# Computed effects of binder mutations against a DUF4313 domain-containing protein

The target is a DUF4313 domain-containing protein.

Target sequence: MIPTWIIHFIPCGQVSYHTHGLNAYGSLELELNLPLEPNQGSVFINLIANEIAEKGKRYRSGDREDDVFNLPVYLYETTPIQPSGSNDRVLRILFCDPAGRYPWEPECEGMYSRQLNVLEKKEMATLLHTRKNGDFHSGPN

Starting binder: NDEEIEFEKAYIYEDEDGEEYLVFEERAKFGDEEFRVRIFIPISEFEPLSDDDDSNYDIDLDENFEVFEKMLKRMREKYDEGFDDIFELFLKR

Co-folded model of the target and the binder:
Amino acid sequence: MIPTWIIHFIPCGQVSYHTHGLNAYGSLELELNLPLEPNQGSVFINLIANEIAEKGKRYRSGDREDDVFNLPVYLYETTPIQPSGSNDRVLRILFCDPAGRYPWEPECEGMYSRQLNVLEKKEMATLLHTRKNGDFHSGPN
Amino acid sequence: NDEEIEFEKAYIYEDEDGEEYLVFEERAKFGDEEFRVRIFIPISEFEPLSDDDDSNYDIDLDENFEVFEKMLKRMREKYDEGFDDIFELFLKR
Repeated sequence: MIPTWIIHFIPCGQVSYHTHGLNAYGSLELELNLPLEPNQGSVFINLIANEIAEKGKRYRSGDREDDVFNLPVYLYETTPIQPSGSNDRVLRILFCDPAGRYPWEPECEGMYSRQLNVLEKKEMATLLHTRKNGDFHSGPN
Repeated sequence: NDEEIEFEKAYIYEDEDGEEYLVFEERAKFGDEEFRVRIFIPISEFEPLSDDDDSNYDIDLDENFEVFEKMLKRMREKYDEGFDDIFELFLKR
């Protein structure tokens, strides 16, 4: 079955993919900012889109998705890299580098580090720190 | 030819700010999945059309395909060593 949304791919500048049509499912559009070939990038972004559209999942900024890819990915709400629509916000899917380091971590390298700008790195690191402390101190133990 | 990309159509799109894009629309398949893709190439980014006197005079699918393939080549060259690792790392199951 063909999805009701369309994948937009911008292969120059900072390479990016985003969805157009996920708002019909009550979700922000997805964004993916890695230099994948069109077929690969479309598959990657659609794996998360299908969690939203077919399984009714709703992601918040900072959420980790453990069950879709071989390694965890994170969802991060931010401003779109390429303004090719009326949307002011997207959920960006964040991937780690081959050593398992995510773009908000100082040692993350190259194209993986460029998934977030300097301010976004600080925001994501703060968000996860706050969430981690809340989880550890939610109970007496 | 192993990686022929099937375009349904190609056209020029101008956004609200006046920036022009060459847009390709295609129906892509991967395994049993089928999806629609729009590919946006800012004309300023791929102006290799200017390396021909008639570059913008008669745009057909063969010329548009060459532009698209050149952009993919530039992308691959920019990310030379990390490119294949992404797919293998996240989808090897």

Both the structures and the changes in binding described here are computed, the latter by a model that scores predicted interfaces; none of them is measured.

## The C-terminal end of helix 2

The first variant carries F90M, near the end of the binder's helix 2, and R93T, in the loop just after it. With both in place, predicted binding to the target is about the same as for the starting binder, which serves as the first baseline. Phe90 sits among the target's Phe44, Phe69, Leu71, Val73, Phe95 and Cys96, and its backbone pairs with that of Asn70. Met90 keeps the backbone pairing and four of those neighbours, but loses Val73 and Cys96. Arg93 only grazes Asn70, and Thr93 has no steady contact. A likely reason for the small effect is that methionine is also large and nonpolar, so the pocket stays greasy. The baseline is unchanged.

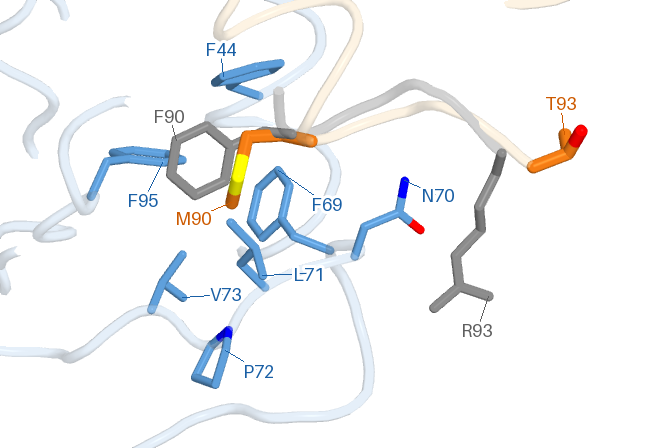
Close-up of F90M and R93T, with the old side chains in gray, the new ones in orange and target residues including Phe44, Phe69, Asn70, Leu71 and Phe95 in blue. Only one of the repeated predictions is pictured each time, with dashes for its possible hydrogen bonds; the text counts only contacts that most of the models share.

## Strand 3 and the helices beside it

The next variant is R38Q, in the middle of the binder's strand 3. The mutation severely compromises predicted affinity for the target. In the baseline, Arg38 lies against the target's Ile6 and His8, hydrogen-bonds to His8, and pairs through its backbone with Ile7 and Phe9. With Gln38 the model no longer settles on a trustworthy placement of the binder, so there are no new contacts to compare. Glutamine is polar but shorter and uncharged, and the loss of arginine's long, positively charged side chain may be what this site cannot absorb. Arg38 stays.

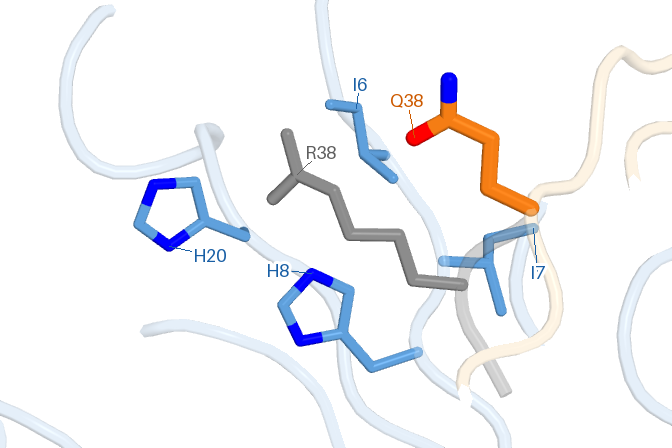
Close-up of R38Q, showing the target's Ile6, Ile7, His8 and His20.

L72V shortens a nonpolar side chain on helix 1. In the model, it renders the binder no more or less sticky toward the target. Leu72 rests on the target's Phe9 and Pro38, whereas Val72 reaches neither steadily. Elsewhere, the binder's Tyr79 loses its contact with the target's Met111, while the backbone of Phe90 gains a hydrogen bond to Asn70. The simplest inference is that the leucine contact contributes little, since its loss goes almost unnoticed. The baseline keeps Leu72.

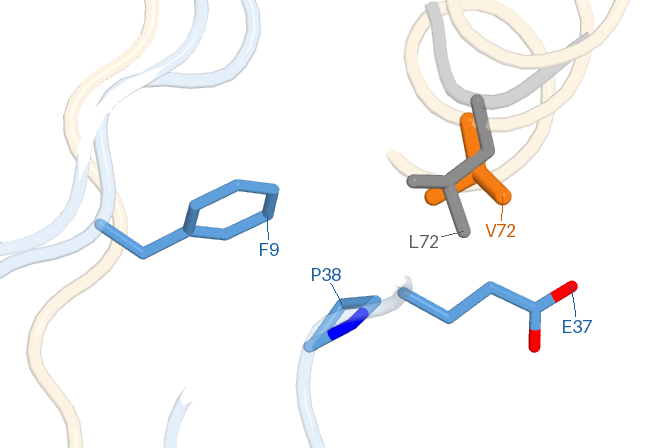
Close-up of L72V, showing the target's Phe9, Glu37 and Pro38.

The following variant combines F35M, on strand 3, with F87R, on helix 2. Its predicted affinity is decreased relative to the baseline. Phe35 packs against the target's Ser42 and Val43; Met35 keeps both and adds Ile7 and Asn46. Phe87 packs against Gln40 and Phe44, but Arg87 hardly meets either. The binder's Glu34 also loses Ile2. The contacts point more toward position 87, where a charged side chain may suit the aromatic Phe44 poorly, but the two mutations are not separated, so neither can be blamed with confidence. Neither is carried forward.

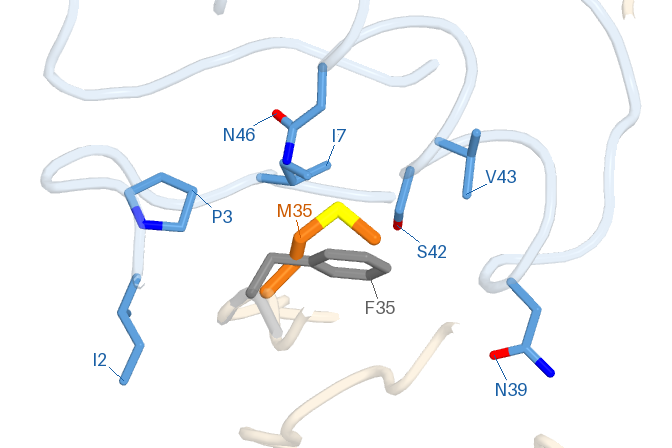
Close-up of F35M, showing target residues including Ile2, Ile7, Ser42, Val43 and Asn46.

F68Y adds a hydroxyl group to an aromatic ring on helix 1. With it in place, binding to the target is predicted to be about the same as for the baseline. Phe68 only brushes the target's Pro38, and Tyr68 does likewise. A small polar addition at the margin of the interface would be expected to matter little, which fits. The baseline retains Phe68.

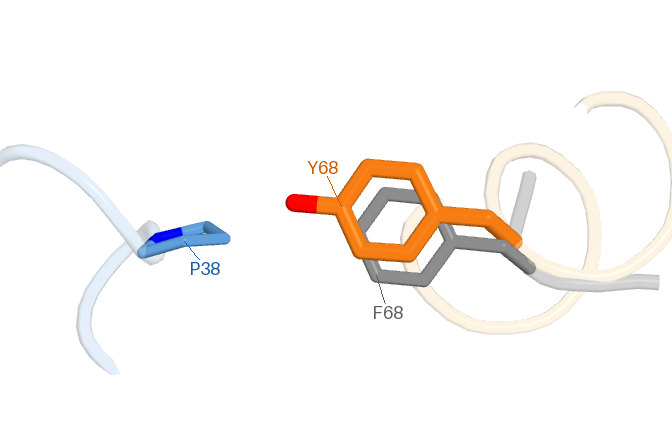
Close-up of F68Y, showing the target's Pro38.

Another double variant joins F30W, on strand 2, to V37Q, on strand 3. Together they compromise predicted affinity for the target. Phe30 packs on the target's Val43, while Trp30 moves to Leu47. Val37 packs on Ile7, while Gln37 turns to Ser42 and hydrogen-bonds to Asn46. Around them, the binder's Ile39 gains Pro38 and Ser42 and Phe35 gains Asn46, but Phe35 loses Ser42, Arg36 loses Ile6 and Glu34 loses Ile2. One plausible reading is that the new hydrogen bond does not repay the lost nonpolar packing, though the pair leaves each mutation's share unknown. The baseline stands.

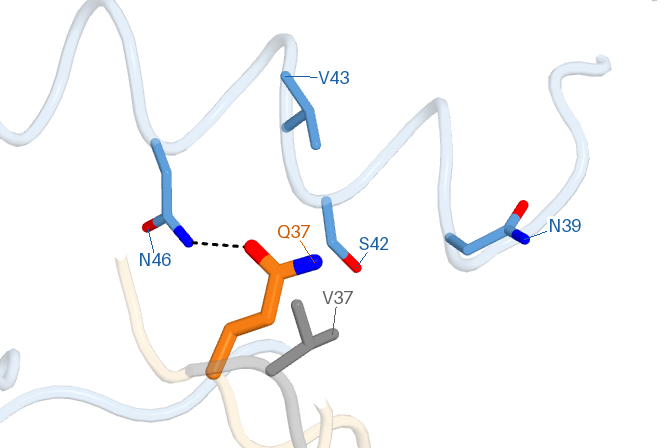
Close-up of V37Q, with the old binder laid onto the new pose and the target's Asn39, Ser42, Val43 and Asn46 shown.

## The N-terminal loop and the start of helix 1

E3V replaces a charged residue with a nonpolar one in the binder's N-terminal loop. In the model, this renders the binder stickier toward the target. Glu3 has no steady partner in the baseline, but Val3 packs against the target's Asn39 and Val43. Further along, the binder's Glu33 gains a hydrogen bond to Asn50, Phe35 reaches Asn46 and Glu81 meets Met111, while Phe83 loses Glu37 and Leu89 loses Pro98. The gain probably owes something to valine being nonpolar, which lets it share a greasy contact with Val43. E3V is carried forward into the new baseline.

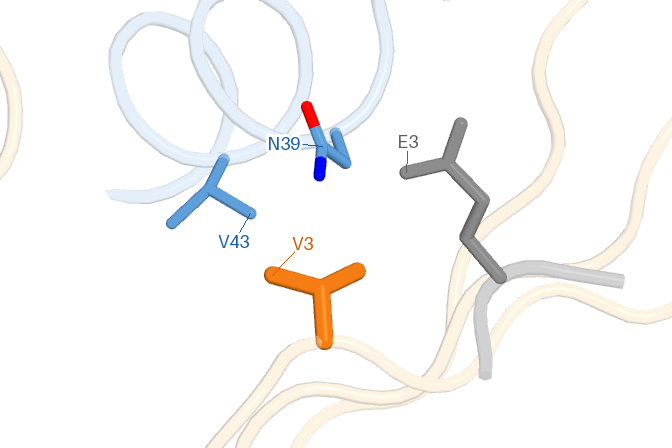
Close-up of E3V, with the old binder laid onto the new pose and the target's Asn39 and Val43 shown.

The next variant adds D60S, in a loop, and brings back F68Y, on helix 1. Its predicted affinity is increased relative to the baseline. The contacts do not explain why. Residue 60 touches nothing steadily on the target as either aspartate or serine, and Tyr68 makes less of the target's Pro38 than Phe68 does in this baseline. The binder's Met71 also loses Cys12, and Glu81 loses Met111. F68Y alone makes no clear difference in the earlier background, which hints that D60S matters, alone or in combination, but that comparison predates E3V and settles nothing. Both mutations join the baseline.

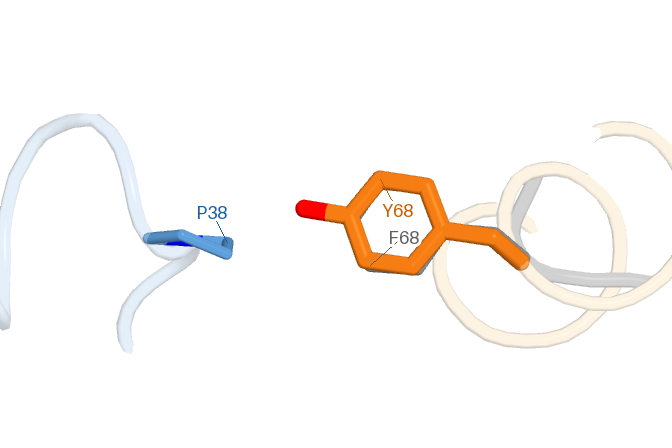
Close-up of F68Y, showing the target's Pro38.

## Strands 2 and 3 revisited

This variant pairs F30M, on strand 2, with F40H, on strand 3. With both in place, binding to the target is predicted to be far weaker than for the baseline. Met30 trades the target's Val43 for Leu47. His40 still packs on His8 and pairs with the backbone of Phe9, and it adds contacts with Ile6 and Ile7. The binder's Ile41 and Glu45 gain neighbours too, whereas Val3 loses Asn39, Arg27 loses Ile2 and Glu33 loses its hydrogen bond to Asn50. So many contacts survive that they do not account for so large a drop, nor can it be assigned to either mutation. Both phenylalanines remain.

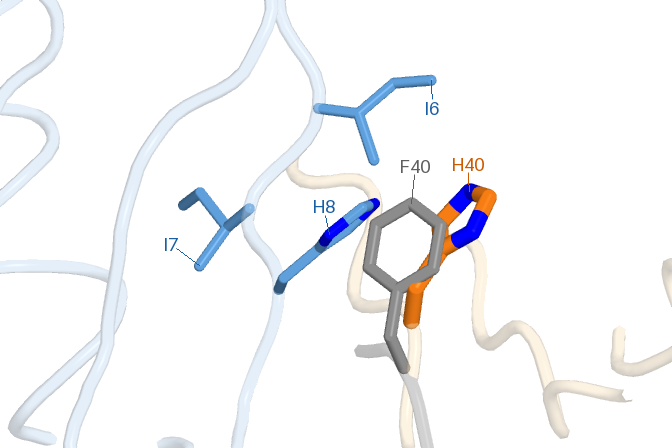
Close-up of F40H, with the old binder laid onto the new pose and the target's Ile6, Ile7 and His8 shown.

## Position 91 on helix 2

L91N puts a polar amide near the end of helix 2. The mutation sharply compromises predicted affinity for the target. Leu91 packs among the target's Phe44, Leu47 and Phe69; Asn91 keeps only Phe44, though its backbone gains a hydrogen bond to Asn70. The neighbouring Lys92 gives up its own backbone hydrogen bond to Asn70, and the binder's Asp84 now sits close to the target's Glu37, which has the same charge. The likeliest cause is the polarity of asparagine in a largely nonpolar, aromatic setting. Leu91 stays in the baseline.

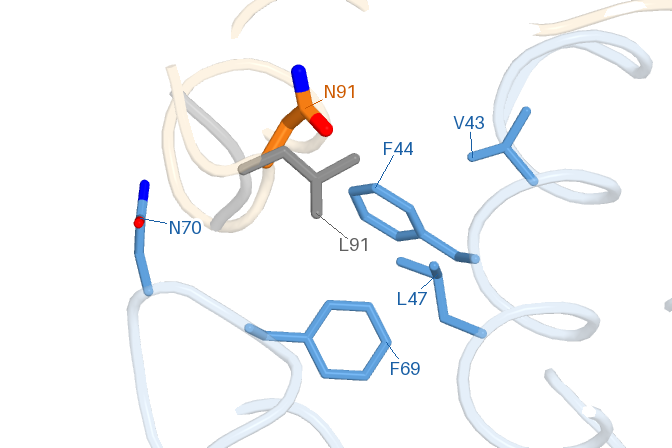
Close-up of L91N, showing the target's Val43, Phe44, Leu47, Phe69 and Asn70.

L91I changes the same residue to a nonpolar side chain of equal size but different branching. In the model, it renders the binder stickier toward the target. Ile91 keeps Phe44 and Phe69 and lets go of Leu47, while the binder's Phe87 gains Val43. Staying nonpolar fits the contrast with asparagine, but the contacts do not clearly show why isoleucine should surpass leucine. L91I is carried forward.

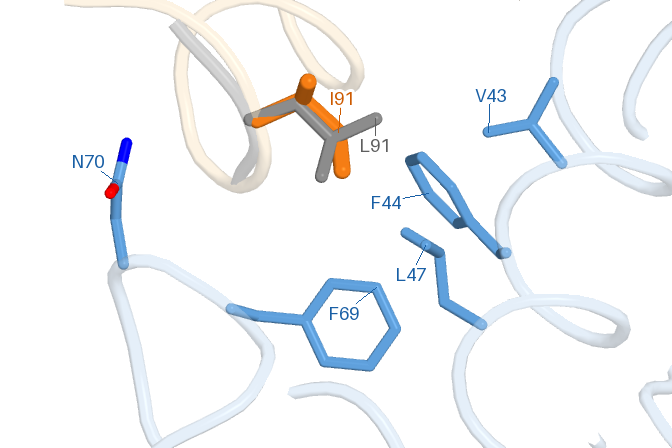
Close-up of L91I, showing the target's Val43, Phe44, Leu47, Phe69 and Asn70.

## Strand 3 and the loop before helix 2

V37L enlarges a nonpolar side chain on strand 3. Its predicted affinity is matched to the baseline. Val37 packs on the target's Ile7 and Ser42, and Leu37 does the same. Both residues are nonpolar, so the character of the contact hardly changes. Val37 is retained.

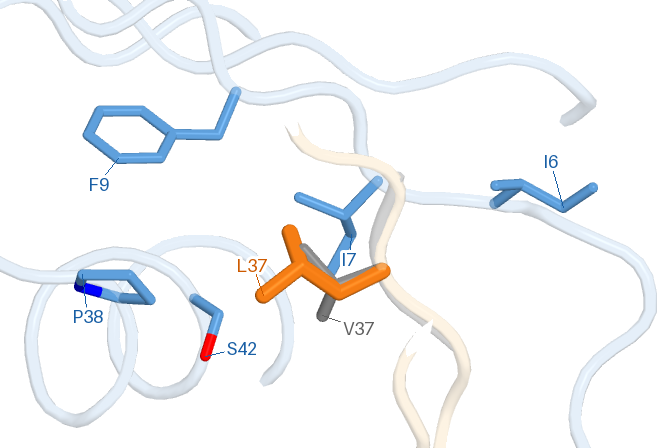
Close-up of V37L, showing target residues including Ile7, Phe9, Pro38 and Ser42.

The next variant repeats V37L and adds E81V, in the loop before helix 2. With both in place, predicted binding is about the same as for the baseline. Leu37 now touches the target's Pro38 as well as Ile7 and Ser42, whereas residue 81 merely skims Met111 both before and after. One more contact with Pro38 seems to be worth little. Neither mutation is kept.

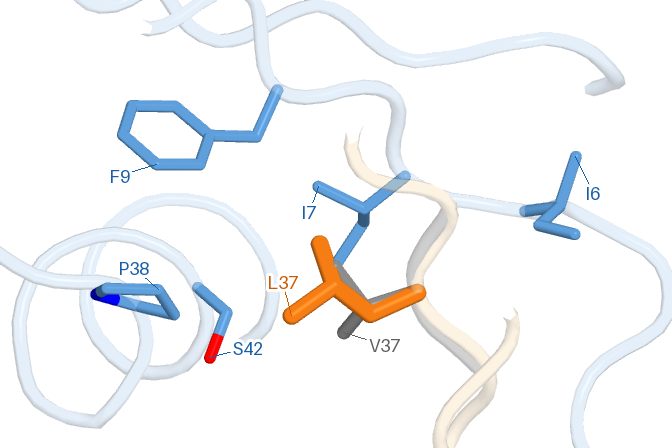
Close-up of V37L in the variant that also carries E81V, showing target residues including Ile7, Phe9, Pro38 and Ser42.

E81V is also modelled alone, and it spares predicted affinity for the target. Here Val81 does pack on the target's Met111, which Glu81 only skims, and the backbone of the binder's Phe83 gains a hydrogen bond to Gln40. A nonpolar residue beside methionine is chemically reasonable, but these additions bring no clear predicted benefit. Glu81 stays.

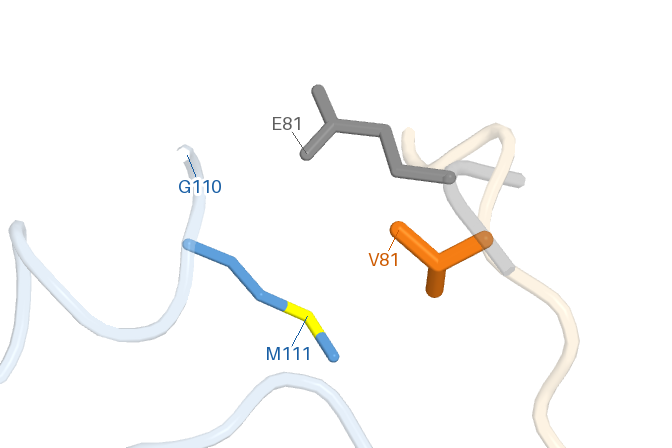
Close-up of E81V, showing the target's Gly110 and Met111.

## Helix 2 and the edge of strand 3

I86V trims a nonpolar side chain on helix 2. In the model, it renders the binder no more or less sticky toward the target. Ile86 packs on the target's Leu36, Phe44 and Tyr112; Val86 keeps the first two and loses Tyr112, and the binder's Phe90 loses Val73. Valine is smaller but still nonpolar, which may be enough here. The baseline keeps Ile86.

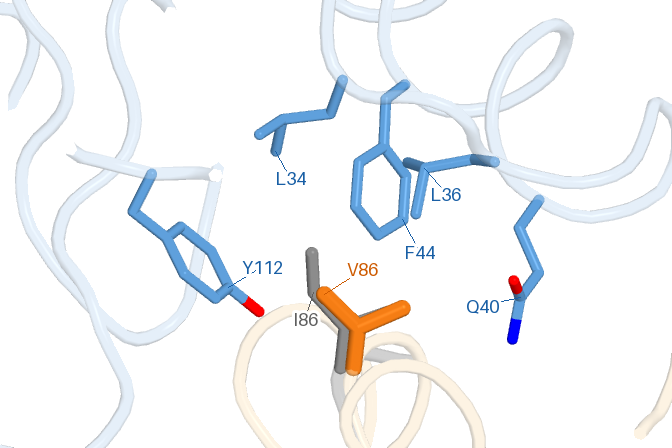
Close-up of I86V, showing the target's Leu34, Leu36, Gln40, Phe44 and Tyr112.

E34D shortens an acidic side chain on strand 3. Its predicted affinity is matched to the baseline. Glu34 packs on the target's Ile2, while Asp34 has only glancing contact with Met1 and Pro3. The binder's Glu33 gains Leu47. The contact with Ile2 therefore appears to add little. Glu34 remains.

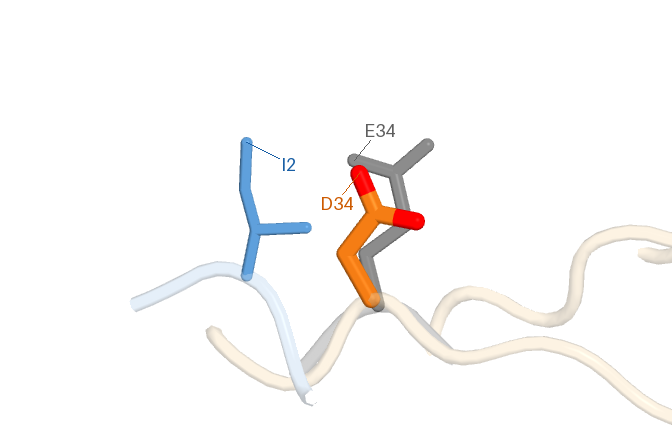
Close-up of E34D, showing the target's Ile2.

E34S removes the charge at this position altogether. With it in place, binding to the target is again predicted to be about the same as for the baseline. Ser34 only grazes Pro3, Ile2 is lost once more, and the binder's Arg36 loses Ile2 as well. Neither the charge nor the length of Glu34 seems important to the prediction. The baseline is unchanged.

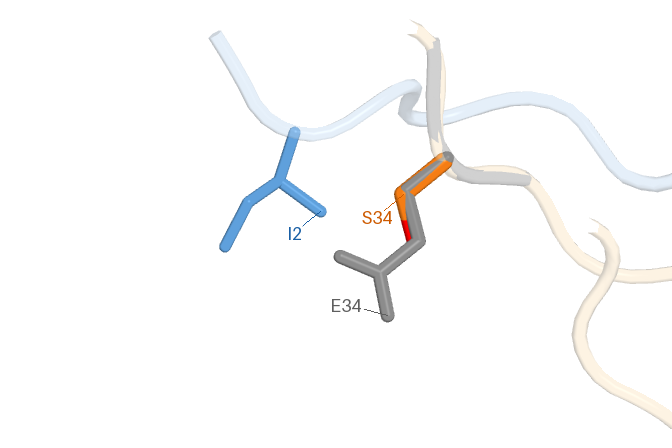
Close-up of E34S, showing the target's Ile2.

## The final design

The best design combines E3V, D60S, F68Y and L91I. Its predicted affinity is far above that of the starting binder, and its modelled interface is confident.

Final binder: NDVEIEFEKAYIYEDEDGEEYLVFEERAKFGDEEFRVRIFIPISEFEPLSDDDDSNYDISLDENFEVYEKMLKRMREKYDEGFDDIFELFIKR

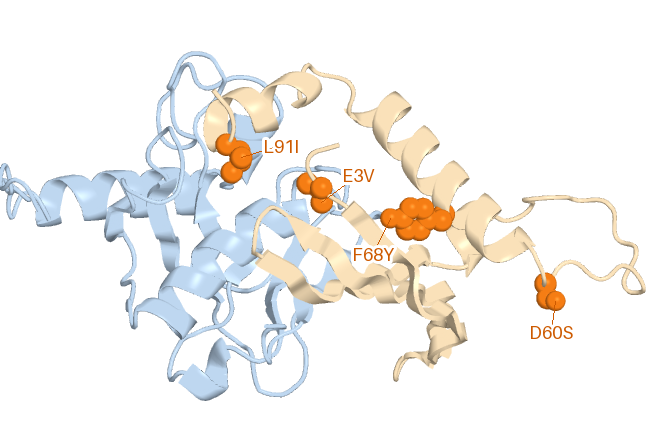
The whole final complex, with the target in pale blue, the binder in pale orange and the side chains that differ from the start as orange spheres.

## What this target wants from a binder

The predictions favor a binder that joins two kinds of contact. Its strand 3 runs along the target's Ile6 to Phe9, pairing backbone to backbone, while its helix 2 presses nonpolar side chains against Phe44, Phe69, Leu71 and Phe95.

On strand 3, position 38 is best left as arginine: the one replacement tried, glutamine, is predicted to be very costly. Position 37 accepts valine or leucine equally, whereas glutamine appears only in a weaker double variant. Position 34 tolerates glutamate, aspartate or serine, so its contact with Ile2 looks dispensable. Phenylalanine is the cautious choice at 30, 35 and 40, although each was changed only alongside another residue and its own importance is unproven.

On helix 2, position 91 needs a nonpolar side chain, with isoleucine favored over leucine and asparagine strongly disfavored. Position 86 accepts isoleucine or valine, and position 90 seems to tolerate methionine, at least together with R93T. Arginine at 87 is best avoided, with the caution that it was tried only with F35M.

Toward the rim, valine at position 3 is favored over glutamate, probably because it can pack beside Val43. Serine at 60 with tyrosine at 68 is favored as a pair, for reasons the contacts do not reveal. Positions 72 and 81 show little sensitivity to valine.

Above all, the predictions advise against putting polar groups into the greasy surface around Phe44 and Phe69, or giving up the arginine beside His8. They also caution against counting contacts: several variants gain neighbours without any predicted improvement, and some lose them at no apparent cost.